The target is the phosphatase-like domain-containing protein of the beta-lactamase hydrolase-like group from Pseudomonadota, possibly just one domain of it.

Target sequence: MQNILYLCILITIIPYERRSMQLYWLSDNIGVCDQISPEDVLELSSCGVKSIICNRPDRESGPDQPDADSIGQASKKLGIEFAFHPVESNFQTEQDASEMAKYLCKLPKPIIAYCRSGGRSTALIGLAEQLQFINLQELE

The starting design is a 67-residue helical minibinder: DQEEEIERLLAEVLELWDILDANGRPPPEPAQQMFVAFLQSDDKDDKIEYLKAMKYLAEREIAKIRQ

Modelled complex:
């Protein structure tokens, strides 16, 4: 089963200007990645992504971090649903996982969740599954 | 204490990776990338977050083997 177009495109093609997304699929319909740009939303759209969840608070890494709103506006232009569900590193609560599960169940699939590195989004989804709020294999 | 939690989580991750290795499986590729980020980070909250994600990814792979 294909899960990934390929982990990294040749990032070195434009070394100082463009970052390659590090996208990983947890299931056929749910994936995680590192921080995206508004331009990356176009690439996600071309891969068939229908929804994006941002788990990263704004200004976490200073003013150069793309605001969630800019990602949301790029998503809207391409017909991609956008949810802003910021959580702090290492301070994910049961309520945070419950809210994440609601988005994962409700939003059109496939869904990509992102944060700084994808780790927070992965851990949050893992907590939601551990607490039995979701089953990734049952989400379609 | 965050330093104790980091040490405990890392030990758990490495134990899970030993199980994967015994079954002929590498650590999941995103977990390998998170391990590099973990080693490079100075932020203890980020380190714990990476380790929790790595643990989850390893547990998923092990569950596939035991199916």
């Amino acid at each position: 089963m294909q899960n990934i177009l390929y982990l990294c495109i040749l990032i070195t093609i434009i070394p100082y200007e463009r970052r390659s997304m590090q996208l990983y699929w947890l299931s056929d319909n749910i994936g995680v990645c590192d921080q995206i740009s508004p331009e990356d939303v176009l690439e996600l759209s071309s891969c068939g992504v229908k929804s994006i969840i941002c788990n990263r608070p704004d200004r976490e890494s200073g003013p150069d971090q793309p605001d969630a709103d800019s990602i949301g506006q790029a998503s809207k232009k391409l017909g991609i649903e956008f949810a802003f569900h910021p959580v702090e590193s290492n301070f994910q609560t049961e309520q945070d996982a419950s809210e994440m599960a609601k988005y994962l169940c409700k939003l059109p699939k496939p869904i990509i969740a992102y944060c700084r590195s994808g780790g927070r989004s992965t851990a949050l989804i893992g907590l939601a599954e551990q607490l039995q709020f979701i089953n990734l294999q049952e989400l379609e | 204490d965050q330093e104790e939690e980091i040490e405990r989580l890392l030990a758990e991750v490495l134990e899970l990776w030993d199980i994967l290795d015994a079954n002929g499986r590498p650590p999941p590729e995103p977990a390998q990338q998170m391990f590099v980020a973990f080693l490079q980070s100075d932020d203890k909250d980020d380190k714990i977050e990476y380790l929790k994600a790595m643990k989850y990814l390893a547990e998923r792979e092990i569950a596939k083997i035991r199916q």

The site on the target runs from polar loops bearing S89, N90, Q92, R116 and S117, along a helix bearing G119, R120, T122, G126 and E129, to nearby Y24 and L26. The binder meets it mainly with helix 3, helped by helix 2. Each step mutates the best binder so far, called the template. All structures and effects on binding are computed rather than measured, and may be mistaken.

Step 1 is P30A, replacing a helix 2 proline that rests against target Y24. Binding is predicted to stay about the same, and the template stands. Alanine keeps that contact while the binder shifts position, so the proline ring seems dispensable.

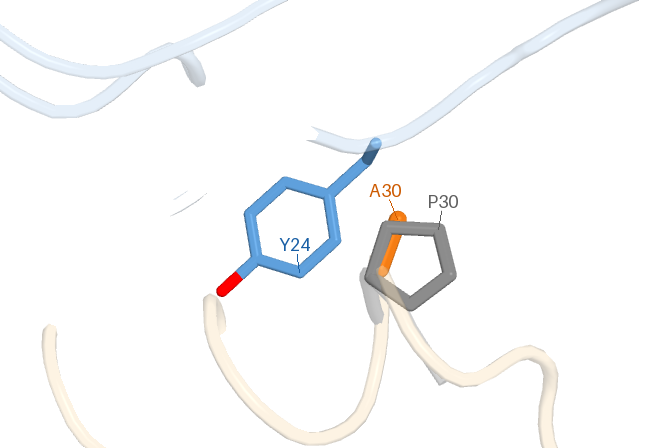
P30A beside target Y24, with the old side chain gray, the new one orange and target residues blue. Each close-up shows one of several predicted models, with close polar atoms joined by dashes; a bond that most other predictions lack is treated as absent in the text.

Step 2, I48K, puts a charge on helix 3 where isoleucine touches target N90. Predicted binding hardly changes, so I48 stays. Lysine also lies against N90, perhaps using its hydrocarbon stem as isoleucine would.

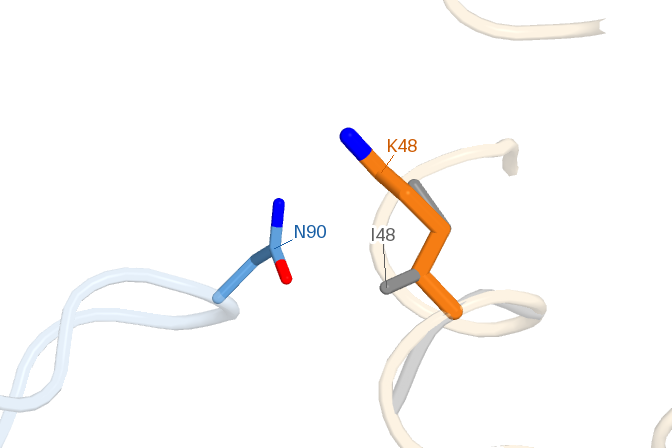
I48K beside target N90.

Step 3, W17F, shrinks a helix 1 aromatic residue that has no stable contact with the target. The prediction is essentially level, and W17 remains. Phenylalanine touches target L7 and its backbone hydrogen-bonds to target N3, but these contacts outside the main site bring no evident gain.

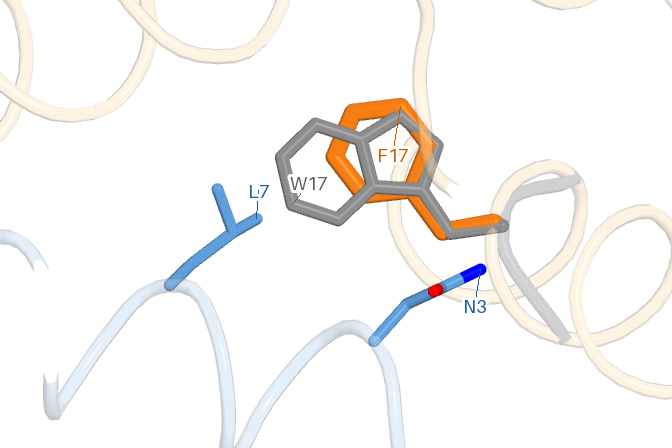
W17F with target N3 and L7.

In step 4, I48V shortens the isoleucine lying against target N90. This is predicted to leave binding much as it is, and is not adopted. Valine loses the contact, which suggests that it contributes little.

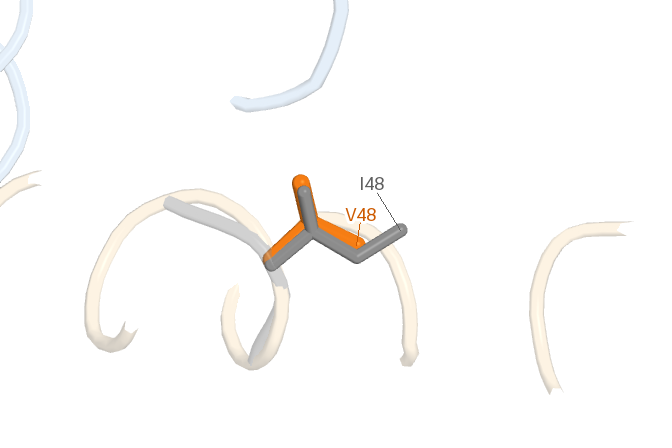
I48V, with no target residue close enough to draw.

Step 5 combines E29V+M34T+A53N. Binder E29 makes no lasting contact, M34 touches target G119, and A53 sits against target G119 and T122. The set is predicted to weaken binding and is dropped. The variant cannot be placed reliably on the target. Asparagine may crowd the target helix where alanine fits, but no single mutation can be blamed.

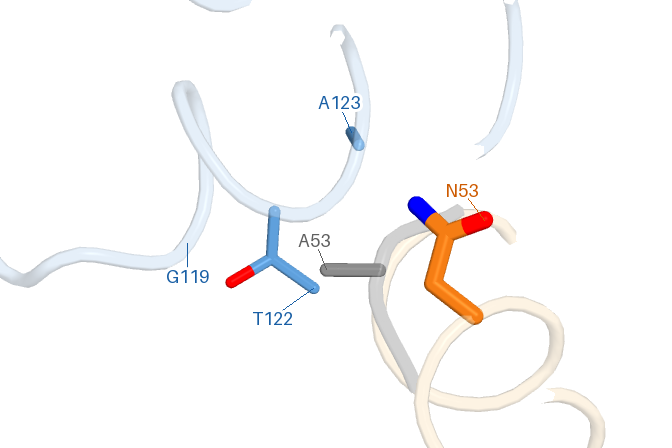
A53N with target G119, T122 and A123.

Step 6, E29G, removes the side chain of that same noncontacting glutamate in helix 2. Little change in binding is predicted, and the template is kept. Glycine makes no stable contact either, consistent with a position outside the interface.

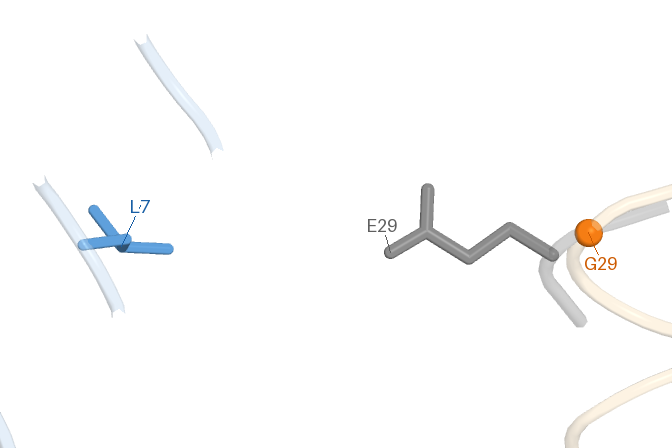
E29G with target L7.

Step 7 is E49R. This helix 3 glutamate lies against target S89, G119 and R120, with a hydrogen bond to S89 and a salt bridge to R120. Reversing its charge is predicted to weaken binding, so arginine is rejected. No dependable model of the complex emerges, but a long, positive side chain plausibly fits poorly beside the target's own arginine.

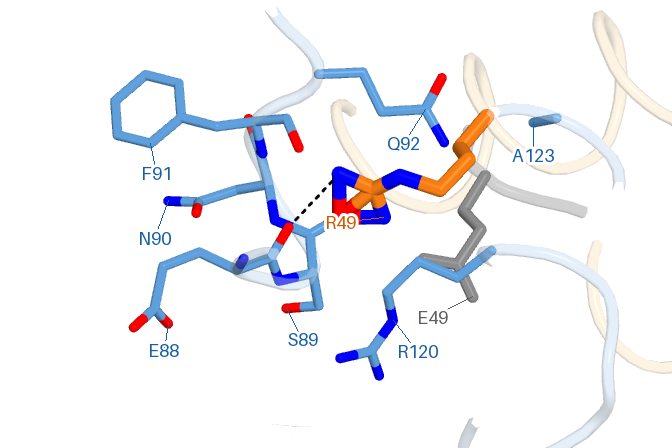
E49R among target residues including S89, N90, Q92 and R120.

Step 8, E49D, shortens the same glutamate, with its links to target S89 and R120, by one carbon. It is predicted to strengthen binding and enters the template. Aspartate still touches both residues and now hydrogen-bonds to target Q92 and the N90 backbone. The salt bridge disappears, as does binder K52's hydrogen bond to target N90. The shorter acid's fit to the loop may matter more than a direct ion pair.

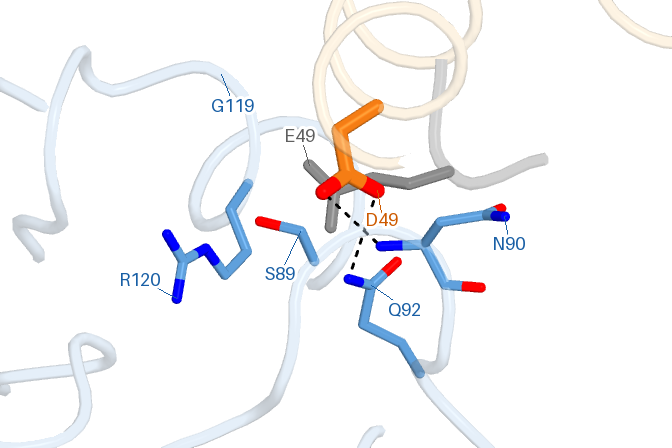
E49D with target S89, N90, Q92, G119 and R120.

Step 9 makes D46N+L57T+R60S along helix 3. Binder D46 hydrogen-bonds to target S89 and pairs with target R116, L57 touches target Y24 and T122, and R60 meets target L26 and bonds to its backbone. Together the mutations are predicted to weaken binding greatly, and none is kept. The binder's placement becomes uncertain. Disturbing both ends of the contact surface could explain this, though the individual effects are unknown.

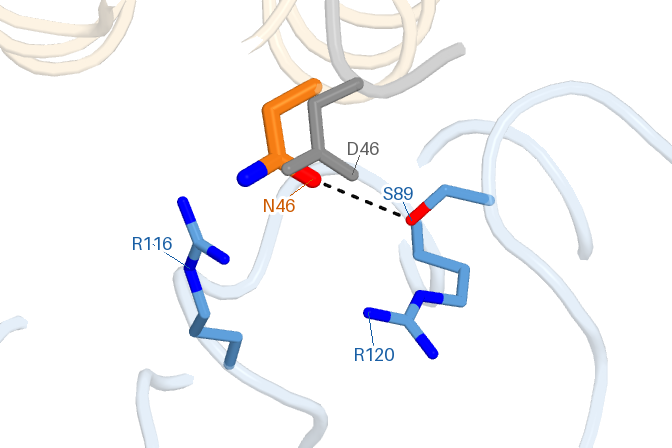
D46N with target S89, R116 and R120.

Step 10, Y56W, enlarges a helix 3 ring that lies on target T122 and G126 and hydrogen-bonds to target E129. Predicted binding is about equal, so tyrosine stays. Tryptophan preserves these interactions and extends to target L26, Q130 and L136. However, binder A53 loses target G119 and binder R60 stops pressing on target L26, which may offset the gain.

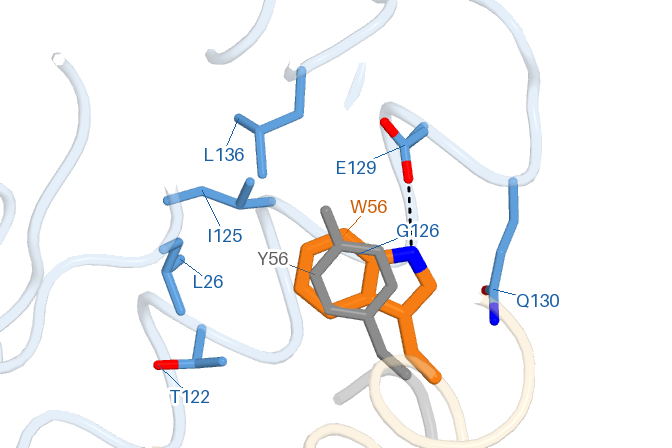
Y56W with target L26, T122, G126, E129, Q130 and L136.

Step 11, Y50L, replaces the helix 3 tyrosine resting on target S117. Leucine is predicted to strengthen binding and is carried forward. It only grazes target S117 and G119. The binder shifts, bringing its M34 onto target Y24 and breaking its D46 links to target S89 and R116. The contacts do not readily explain the gain, though tyrosine's hydroxyl may have been awkward here.

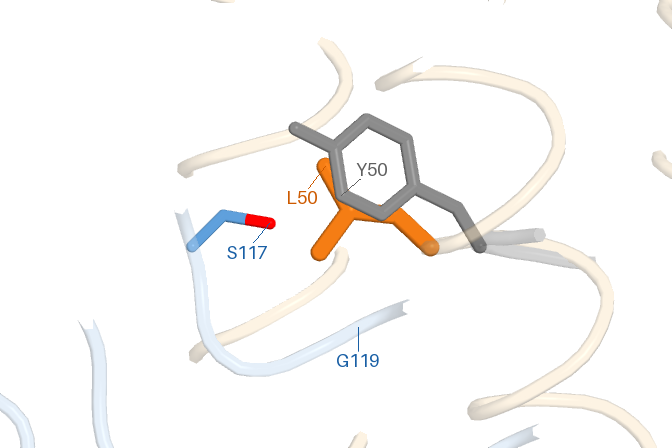
Y50L with target S117 and G119.

Step 12 applies Y56W to the new template, where tyrosine still meets target T122, G126 and E129. Here the mutation is predicted to strengthen binding, and it is retained. Tryptophan makes the same contacts as in step 10, while binder L50 settles onto target G119 and binder L57 leaves target T122. The templates differ only at position 50, so the broader ring's value apparently depends on that residue, perhaps through how helix 3 sits.

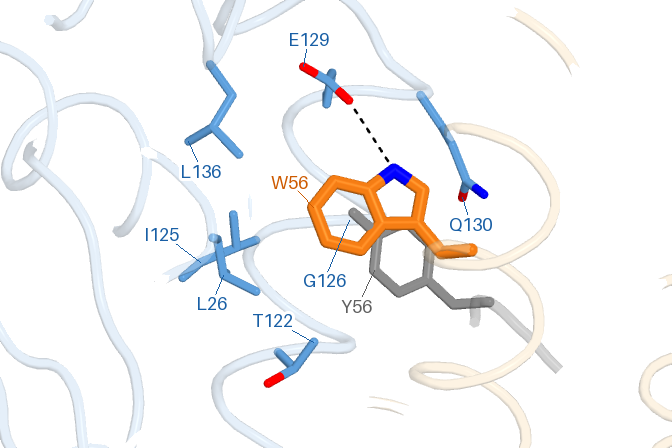
Y56W with target L26, T122, G126, E129, Q130 and L136.

Step 13, D43N, neutralizes a binder loop aspartate that forms a salt bridge with target R116. Weaker binding is predicted, and the template keeps D43. Asparagine only brushes the arginine, suggesting that in this setting nothing makes up for the lost ion pair.

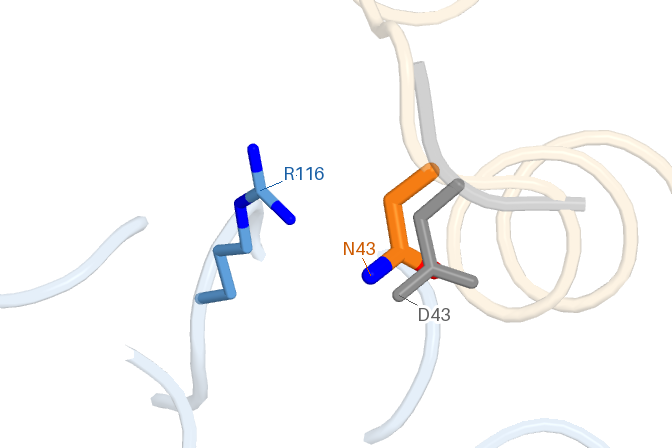
D43N beside target R116.

Step 14 is L50F, at the leucine now touching target S117 and G119. The change is predicted to strengthen binding and joins the template. Phenylalanine keeps both contacts. Binder D46 regains its salt bridge to target R116 as binder D42 loses its own, and binder D49 closes against target N90. A flat ring may suit the backbone exposed by a glycine, provided it lacks tyrosine's hydroxyl.

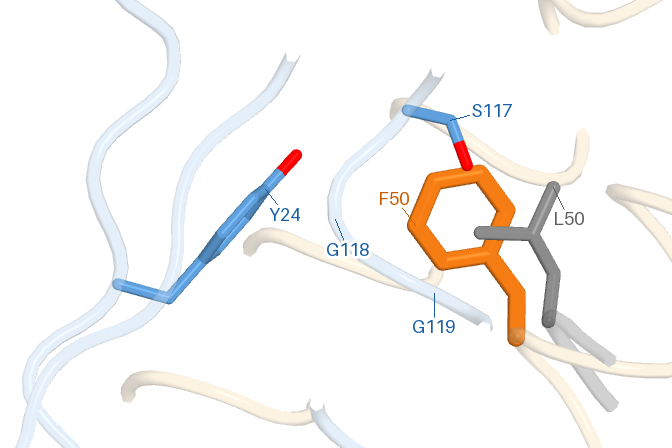
L50F with target Y24, S117, G118 and G119.

Step 15, P30N, replaces a proline that now only skims target Y24, W25 and L26. No appreciable effect on binding is predicted, so proline remains. Asparagine hydrogen-bonds to the W25 backbone, possibly just replacing a bond to water.

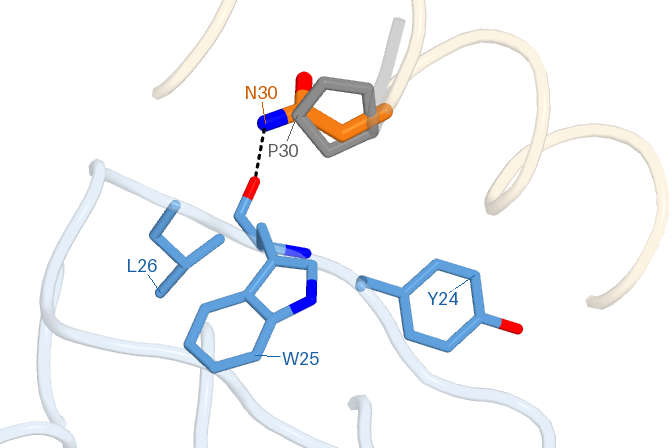
P30N with target Y24, W25 and L26.

Step 16, A22Q, lengthens a helix 1 residue with no persistent target contact. Predicted binding holds roughly steady, as does the template. Glutamine finds no partner on the target either, which probably explains the indifference.

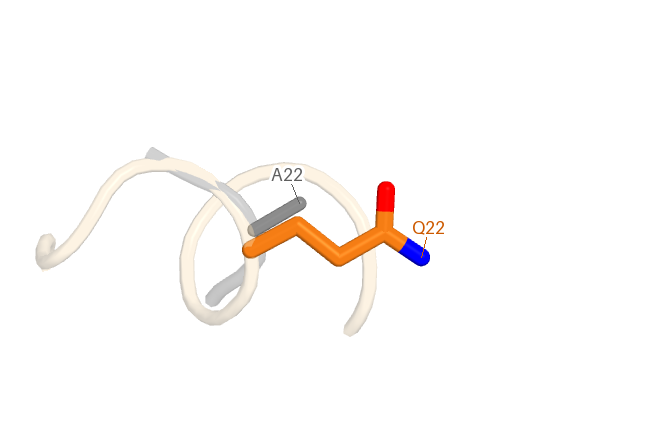
A22Q, with no target residue near enough to show.

Step 17 combines D18A+I19T+D43N. Binder D18 and I19, in helix 1, have no stable target contacts, while D43 pairs with target R116. The combination is predicted to strengthen binding and becomes the template. Binder A18 and T19 remain off the interface, N43 hydrogen-bonds to target R116, and binder D49 loses its bond to target Q92. The contacts leave the gain unexplained. D43N alone is unfavorable in step 13, but here it has both F50 and the helix 1 mutations for company, so credit cannot be assigned.

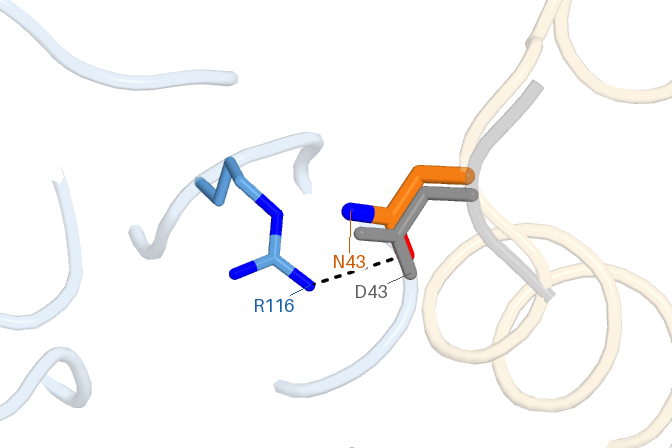
D43N beside target R116.

Step 18 makes M34Q+K52Y+R60F. Binder M34 touches target Y24 and T122, K52 bonds to the target N90 backbone, and R60 lies against target L136 and forms a salt bridge with target E129. The set is predicted to weaken binding sharply and is discarded. No trustworthy bound arrangement results. Making a nonpolar contact polar while replacing charged side chains with rings may be responsible, but these effects cannot be separated.

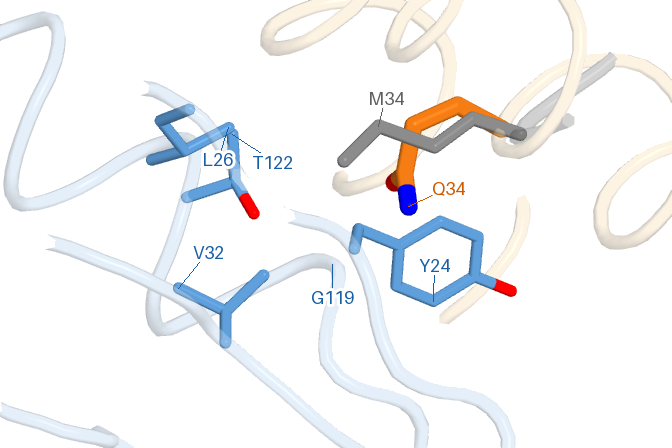
M34Q overlaid on the template's pose, with target Y24, L26, V32, G119 and T122.

The best design comes from step 17 and carries D18A+I19T+D43N+E49D+Y50F+Y56W. It is predicted to bind far more strongly than the start, with a confidently modelled interface.

Its sequence: DQEEEIERLLAEVLELWATLDANGRPPPEPAQQMFVAFLQSDNKDDKIDFLKAMKWLAEREIAKIRQ

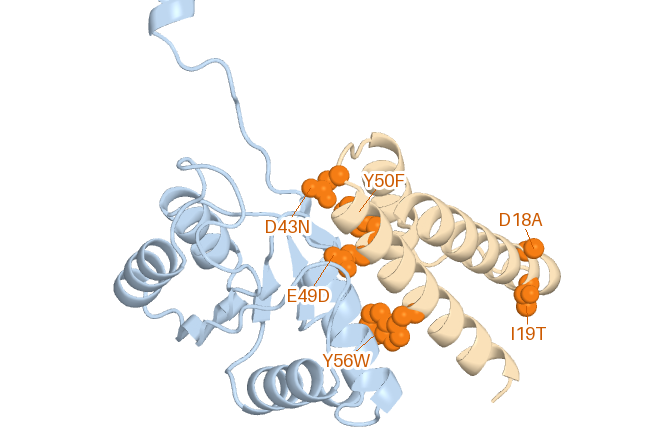
The final complex, with the target pale blue, the binder pale orange and side chains that differ from the start as orange spheres.

Against this target, the predictions favor an interface carried by binder helix 3. They prefer a short acid at 49 facing the target's S89 and N90, and a nonpolar residue at 50, with phenylalanine the best tried, over target S117 and G119. Once tyrosine is gone from 50, they favor tryptophan at 56, spanning target L26, G126 and L136.

The best model also keeps binder D46 paired with target R116, R60 with target E129, K52 by target N90, and M34 and small A53 against target T122, although these binder positions are tested only in groups. Binder position 43 faces target R116, and whether it can lose its charge depends on context. Substitutions tried at binder positions 17, 22, 30 and 48, and E29G, make little predicted difference. The predictions argue against arginine at 49, tyrosine at 50, and changing the chemistry of several of these supporting residues at once.